The target is a secreted protein/lipoprotein from Virgisporangium.

Target sequence: MRAETPRWWEAGGRTTSALIAGLLVLSGCGAPRRDRSPEPPAVSLAPAATPTPDPSTSAVTAALAAYRSMWTSYIEAGRTTDPQDDAVIGRYADGDALAALQAGLDVNRRDGVIVKGDVTMSPKTTAMTPGKVEVLDCLDTSASTRVKATPGGAPFTDSPGGKRRVTASVRDLAGTWKVISFVPYEVGSC

Starting minibinder sequence: QFFFDFNQDEFFMFQFFAFPAIRKAKKKGIKDLDYFYKYFKSYFKDDEKLKRFMKYVEKLLKKL

Here is the predicted structure of the unmutated complex.
Amino acid sequence: MRAETPRWWEAGGRTTSALIAGLLVLSGCGAPRRDRSPEPPAVSLAPAATPTPDPSTSAVTAALAAYRSMWTSYIEAGRTTDPQDDAVIGRYADGDALAALQAGLDVNRRDGVIVKGDVTMSPKTTAMTPGKVEVLDCLDTSASTRVKATPGGAPFTDSPGGKRRVTASVRDLAGTWKVISFVPYEVGSC
Amino acid sequence: QFFFDFNQDEFFMFQFFAFPAIRKAKKKGIKDLDYFYKYFKSYFKDDEKLKRFMKYVEKLLKKL
Repeated sequence: MRAETPRWWEAGGRTTSALIAGLLVLSGCGAPRRDRSPEPPAVSLAPAATPTPDPSTSAVTAALAAYRSMWTSYIEAGRTTDPQDDAVIGRYADGDALAALQAGLDVNRRDGVIVKGDVTMSPKTTAMTPGKVEVLDCLDTSASTRVKATPGGAPFTDSPGGKRRVTASVRDLAGTWKVISFVPYEVGSC
Repeated sequence: QFFFDFNQDEFFMFQFFAFPAIRKAKKKGIKDLDYFYKYFKSYFKDDEKLKRFMKYVEKLLKKL
């Protein structure tokens, strides 16, 4: 006897993550020094020369800038139904991230919808490896909304946005840092 | 009409999360609704939001 194909999301468990997941951030942003503190005598290595900005700080700065610019360029491109500005997003996003943002613009333009307002970001790094930075953001879309580009049609009323967690992967692509992928979480996740 | 019912939160989650994941799964021949439920479940804290989200996933899978 075949079991019914229940819409098990309607009968689904109520096992919400009990804890605010972001609270269990065990990974700080990474200066990757495992502090093993034996007493190593410095093996008479000459001290380094004058301090310069280290590559990790430069990569973090560039990755966070690319992440921010991705969202702002997406918002700016969405203010009109003209696709002329869409190419700007490609300076800051690639791969799945670029494809998702382009598809979102296409949907809005098919529906005659534009974006008003802006978003607020507070990104930070959560991990780093050579050429790759992981980002965690609390993206706030509460000051942005979607509206009809021309008046006079059926009403289009967008609900308020809000704060949501976004995780993103940013990579150095031949000297240019771009967001390769991101995953949004629901409003209220941060 | 598929996206006209979305509020901003639903648009954001469906457009930037579900569509990319479904497109990737489609290339691998995956159409099983249970697969997508397990995949998406941990990204929602609110079960009612997850239920609405999965209704849109089901509609899209039926169109494929």

All structures and outcomes here come from computed predictions, and no affinity has been measured.

The first mutant combines Phe6Tyr, Asp9Ala and Tyr37Phe. In the starting template, the Phe6 backbone hydrogen-bonds to target Arg146, Asp9 forms a salt bridge with target Arg164 and a hydrogen bond to the Val187 backbone, and Tyr37 has no lasting contact. The mutant scores far below the template and cannot be placed reliably. Losing the Asp9 carboxylate is the likeliest cause, though it is not tested alone.

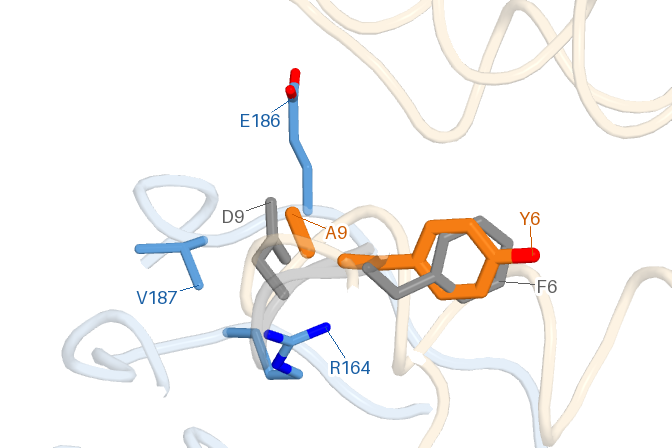
Phe6Tyr and Asp9Ala, overlaid on the template pose near target Arg164, Glu186 and Val187, with old side chains gray, new ones orange and target residues blue. The close-ups each come from a single predicted structure, whose polar contacts are dashed; the text counts only contacts that most of the models share.

Gln8Ser shortens a first-helix residue that hydrogen-bonds to target Thr141, Ser144 and Asp158. This mutant is expected to be a stronger binder and becomes the template. The binder shifts, and Ser8 bonds to target Asp158 and the Ser159 backbone. A small side chain may let it settle against that loop.

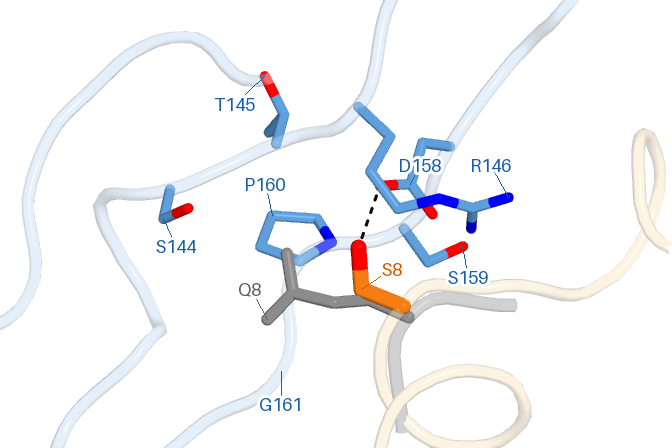
Gln8Ser with target Ser144, Asp158 and Ser159.

Phe17Arg, Phe19Leu, Lys24Glu and Lys45Asn come together. Phe17 rests on target Trp8 and Pro184, Phe19 covers target Ala99, Ala100 and Ala103, Lys24 grazes target Asp96, and Lys45 is free. The set is predicted to be severely damaging, leaving no dependable pose. A charge on the nonpolar patch at position 17, or an acid near Asp96, could be responsible.

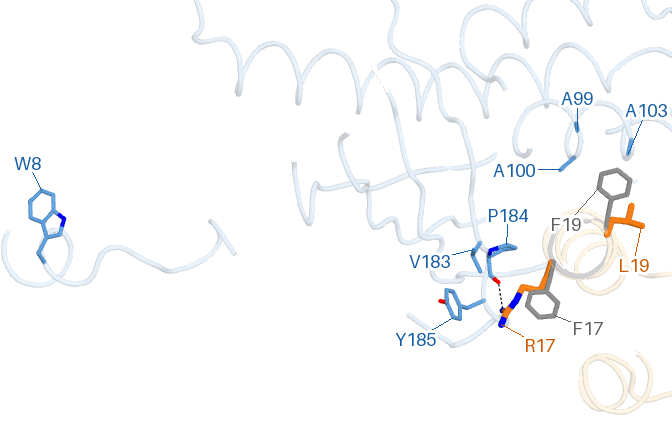
Phe17Arg and Phe19Leu with target Trp8, Ala100, Ala103 and Pro184.

Phe11Arg replaces a ring lying against target Gly104, Val107, Asn108 and Arg146, while Asp46Ser changes a loop residue with no stable partner. The pair scores below the template, and its placement is uncertain. In this background, arginine may not repay the loss of the ring's packing.

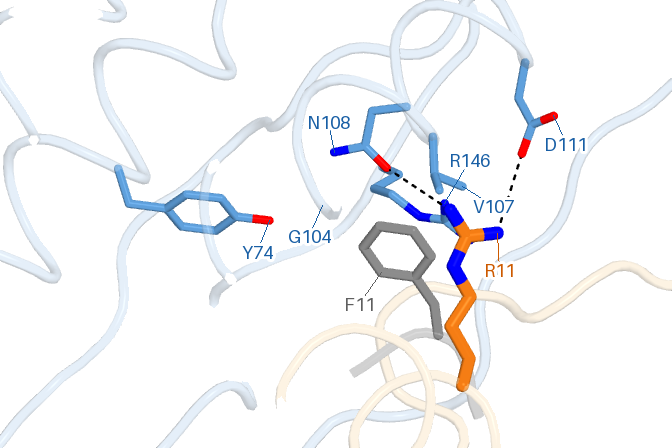
Phe11Arg with target Val107, Asn108, Asp111 and Arg146.

In the Phe17Leu, Ile22Tyr and Ser42Pro mutant, only Phe17 starts with steady contacts, to target Trp8 and Pro184. The result is expected to be a much stronger binder, and all three mutations enter the template. Leu17 stays on Pro184, Tyr22 finds no partner, and Pro42 brushes target Tyr185. In the shifted pose, binder Tyr43 pairs backbone to backbone with target Glu186. Proline may shape the end of the second helix for this pairing, but the credit cannot be divided.

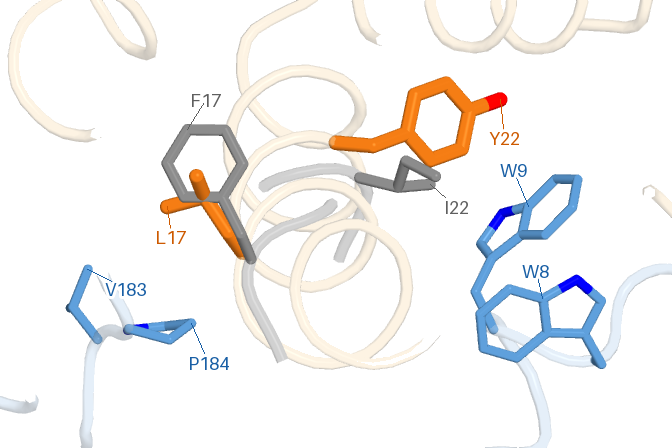
Phe17Leu and Ile22Tyr with target Trp8, Trp9 and Pro184.

Asn7His and Leu17Glu alter residues resting on target Ser159 and Pro184, respectively. This mutant falls far below the template, with no trustworthy pose. Position 17 has now carried either charge in a poorly scoring mutant, suggesting a need for a nonpolar side chain, although other mutations accompany both.

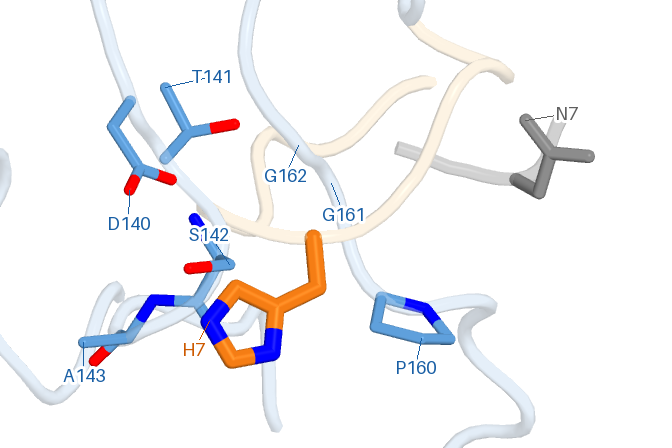
Asn7His overlaid on the template pose near target Thr141, Pro160 and Gly161.

Lys24Phe replaces a lysine at the fringe of target Asp96. A weaker binder is expected. Phe24 reaches target Trp8, but the pose moves and binder Asp46 loses its backbone hydrogen bond to target Glu186. The aromatic contact apparently does not make up for that and for the lost charge near Asp96.

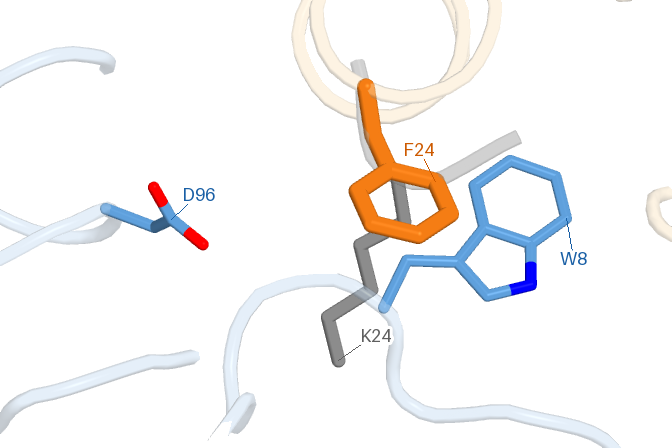
Lys24Phe with target Trp8 and Asp96.

Gln1Asp changes the terminal residue, which skims target Arg110, and Ser8Gln changes the serine bonded to target Asp158. The pair is predicted to be tolerated, with no real gain, so the template stays. Gln8 bonds to target Thr141, Ser144, Asp158, Ser159 and Gly161, while Asp1 sits near the like-charged target Asp111. The richer network brings no net benefit.

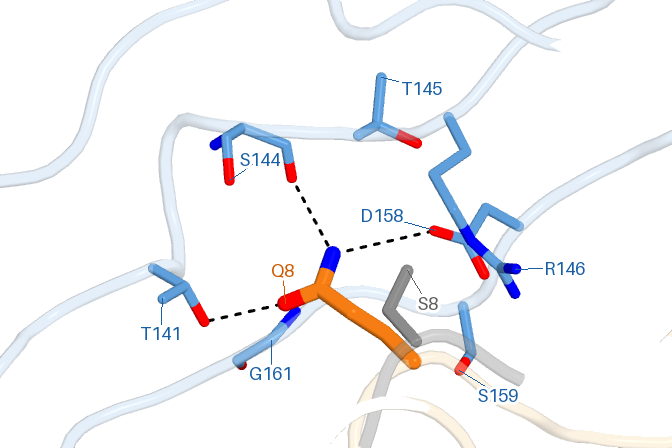
Ser8Gln with target Thr141, Ser144, Asp158 and Gly161.

Phe19Val is paired with Lys45Leu. Phe19 now has no persistent contact, and Lys45 holds target Glu186 through its backbone. The mutant scores above the template and replaces it. Val19 remains free, whereas Leu45 keeps the backbone bond and adds packing on target Gly188 and Ser189. This nonpolar cover for the target's C-terminal stretch plausibly helps, though Val19 may contribute.

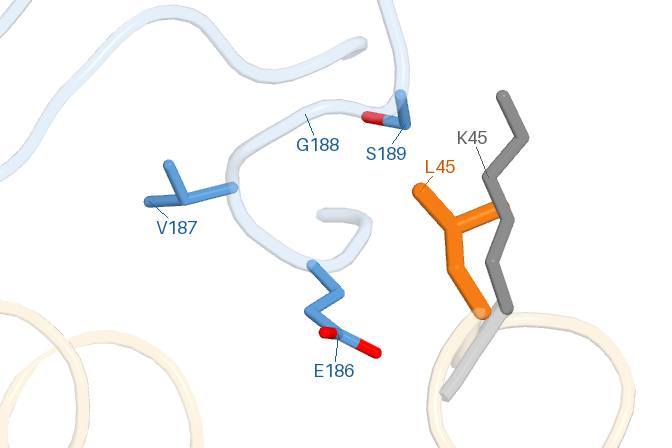
Lys45Leu with target Glu186, Gly188 and Ser189.

Lys38Asp reverses a charge in the second helix that has no steady target partner. It scores level with the template and is not kept. The pose shifts, but Asp38 also stays clear of the target, which probably explains the indifference.

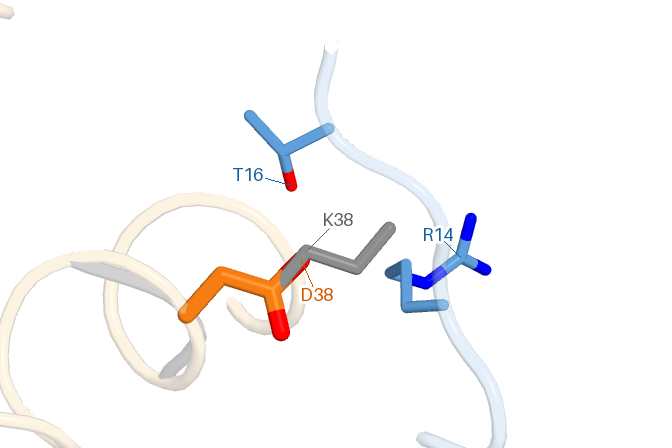
Lys38Asp with target Arg14 and Thr16, the old binder overlaid on the new pose.

Met13Phe and Tyr43Phe both face the target's C-terminal segment. Met13 lies along target Pro184, Tyr185 and Glu186, and Tyr43 leans on Val183 and Tyr185 while pairing with the Glu186 backbone. The combination is predicted to be highly damaging, and no convincing pose emerges. A rigid ring may not fit where flexible methionine does, though the lost hydroxyl could also matter.

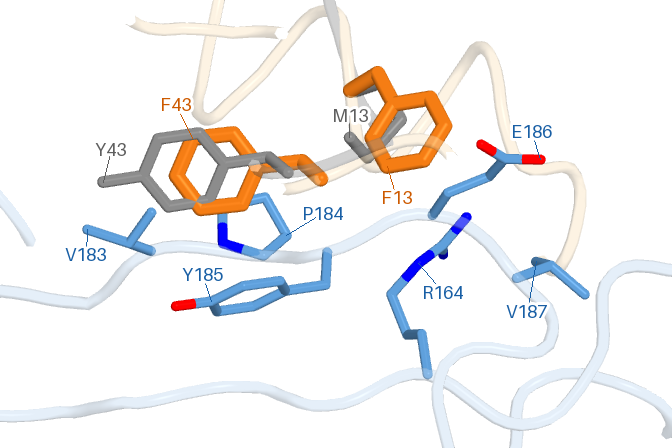
Met13Phe and Tyr43Phe overlaid on the template pose along target Val183 to Val187.

Gln1Tyr and Phe44Leu replace residues that lightly touch target Arg110 and pack against target Glu186, respectively. This mutant is expected to be a far weaker binder. Tyr1 only grazes target Asp111, Leu44 hardly reaches Glu186, and binder Leu45 leaves target Gly188 and Ser189 as the pose moves. The Phe44 ring may brace this binder loop.

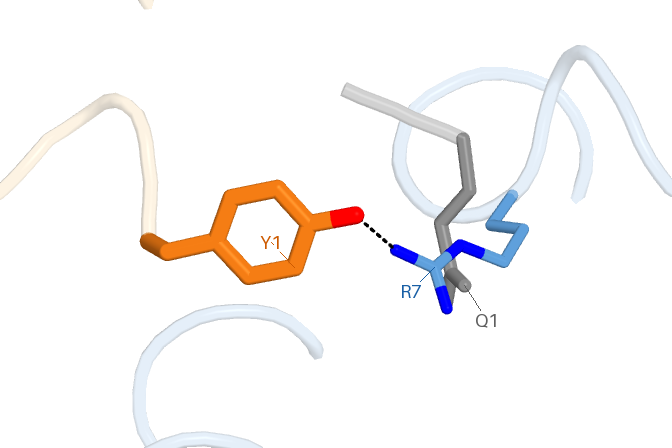
Gln1Tyr with target Arg7, the old binder overlaid on the new pose.

Phe2Tyr and Asp46Arg affect residues whose backbones bond to target Arg110 and Glu186, respectively; Asp46 also puts its negative charge near Glu186. The mutant scores well below the template and has no reliable placement. Arginine would seem to complement Glu186, so the contacts do not explain this result.

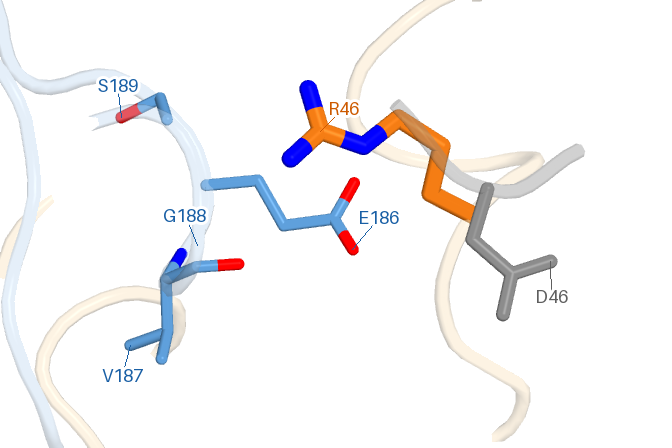
Asp46Arg overlaid on the template pose near target Glu186 to Ser189.

Ser8Gln on its own replaces the serine bonded to target Asp158. It is predicted to be neutral, and serine stays. Gln8 reaches target Thr141, Ser144 and Gly161, while binder Phe11 loses target Gly104 and Asn108. Serine's earlier advantage thus seems to depend on the rest of the binder.

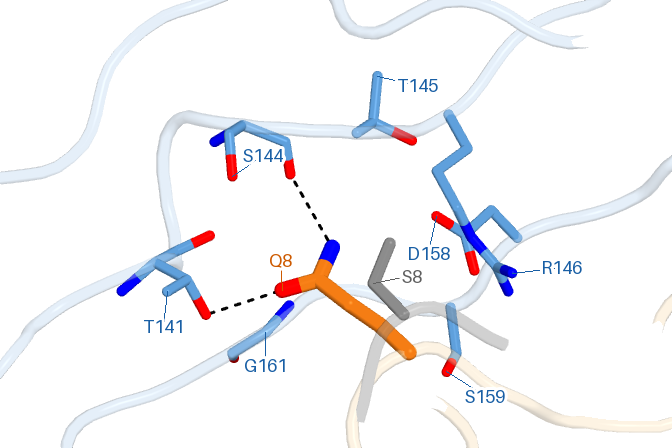
Ser8Gln with target Thr141, Ser144, Asp158 and Gly161.

Ser8Trp, Tyr43Val and Lys49Arg change, in turn, the partner of target Asp158, the ring on target Val183 and Tyr185, and a salt bridge to target Glu186. Together they are predicted to be damaging. Trp8 packs on target Thr141 and Arg146 and Arg49 keeps the bridge, but Val43 misses Val183 and binder Asp46 lets go of Glu186. Looser contact with the target's C-terminal segment may be the cost.

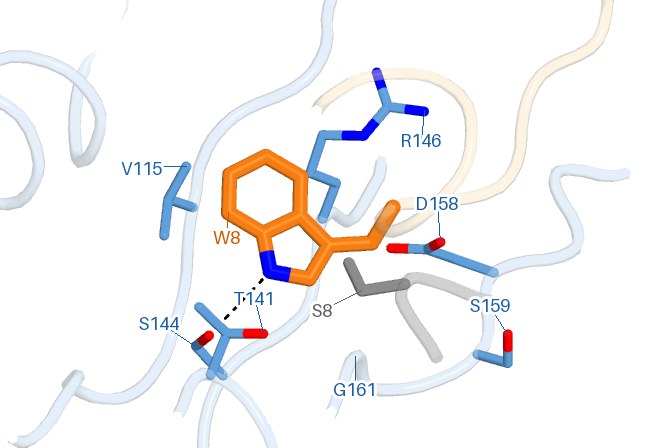
Ser8Trp with target Thr141, Ser144, Arg146 and Asp158.

Phe11Arg and Asp46Ser return, joined by Gln15Ile and Leu60Phe. Phe11 sits on target Gly104, Val107, Asn108 and Arg146, and Gln15 skims the target helix around Ala103. Asp46 is close to target Glu186, and Leu60 is unengaged. The mutant is expected to be a stronger binder and becomes the template. In a shifted pose, Arg11 forms a salt bridge with target Asp111 and a hydrogen bond to Asn108, despite nearby Arg146. Ile15 packs on target Val107, Phe60 meets target Trp9, and Ser46 keeps the Glu186 backbone bond without the repulsion. Since Arg11 and Ser46 fared poorly before, they seem to need this background, perhaps with Ile15 replacing Phe11's cover on Val107.

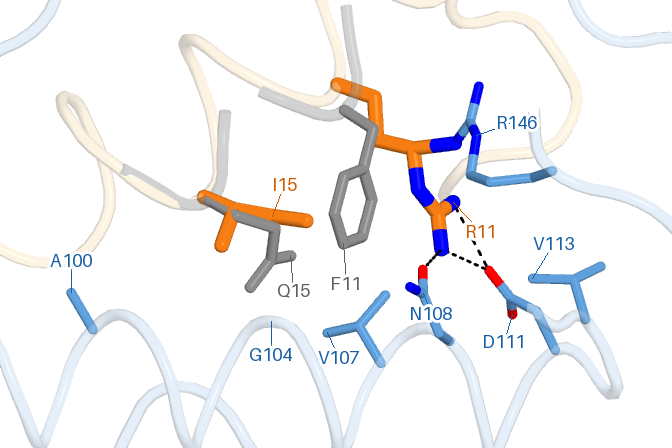
Phe11Arg and Gln15Ile with target Val107, Asn108, Asp111 and Arg146.

Ala18Thr enlarges a first-helix residue with no regular target contact. It scores about the same as the template and is left out. Thr18 hydrogen-bonds to and packs on target Trp9, but binder Phe14 loses target Trp8 and binder Arg23 loses the Trp9 backbone, so the changes may cancel.

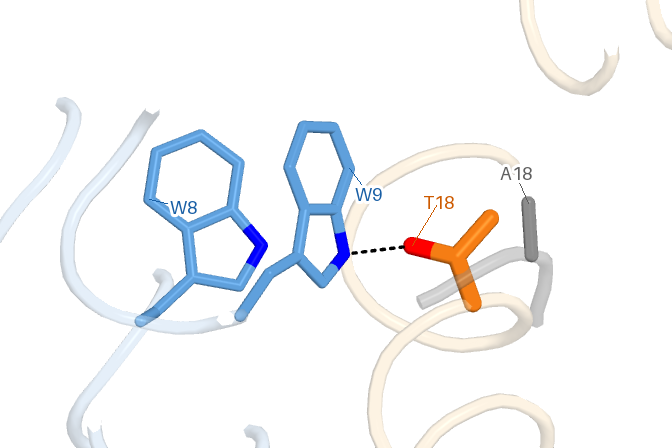
Ala18Thr with target Trp8 and Trp9.

Phe12Gln, Leu45Ala and Leu64Ile act on separate patches. Phe12 nestles among target Trp71, Leu139, Arg164 and Pro184, Leu45 covers target Glu186, Gly188 and Ser189, and Leu64 touches target Trp9. A much weaker binder is predicted. Gln12 instead bonds to target Tyr74, Gly104 and Asn108, Ala45 retains only its backbone bond, and Ile64 loses contact. The new hydrogen bonds probably cannot replace the lost nonpolar packing.

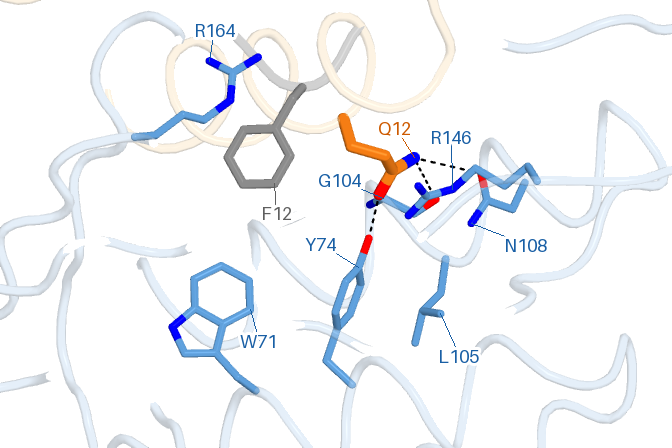
Phe12Gln with target Trp71, Tyr74, Asn108 and Arg164.

The best design overall scores far above the start and has a confidently predicted interface. It carries Gln8Ser, Phe11Arg, Gln15Ile, Phe17Leu, Phe19Val, Ile22Tyr, Ser42Pro, Lys45Leu, Asp46Ser and Leu60Phe.

Final sequence: QFFFDFNSDERFMFIFLAVPAYRKAKKKGIKDLDYFYKYFKPYFLSDEKLKRFMKYVEKFLKKL

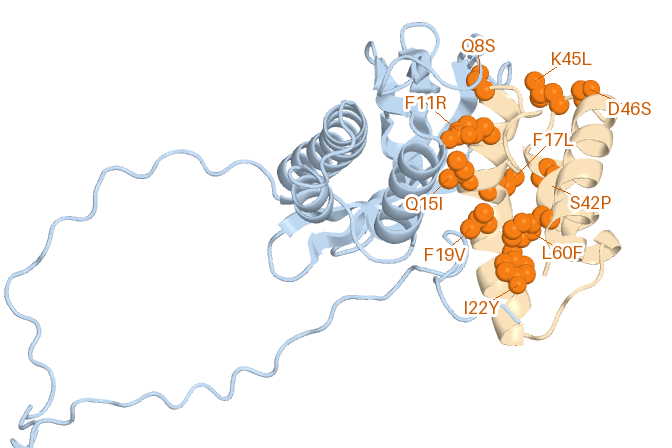
The final complex, with the target pale blue, the binder pale orange and side chains that differ from the start as orange spheres.

The predictions favor a nonpolar face on the binder's first helix. Phe12 sits by target Trp71 and Leu139, the never-mutated Phe16 by target Tyr74, Leu101 and Phe182, Met13 and Leu17 on target Pro184, and Ile15 on target Val107. Around this core, binder Asp9, Lys24 and, in the final background, Arg11 complement target Arg164, Asp96 and Asp111, respectively. Position 8 accepts serine or glutamine against the target's Asp158 loop.

They also favor binder residues 43 to 46 holding target Glu186 through backbone hydrogen bonds, with aromatic rings at 43 and 44 and leucine at 45. Binder Val19, Tyr22 and Phe60 add packing on target Trp9. The mutations to avoid, mostly judged in combination, are a charge at 17, a polar residue at 12, a ring at 13, loss of the charge at 9 or 24, and smaller side chains at 43 to 45.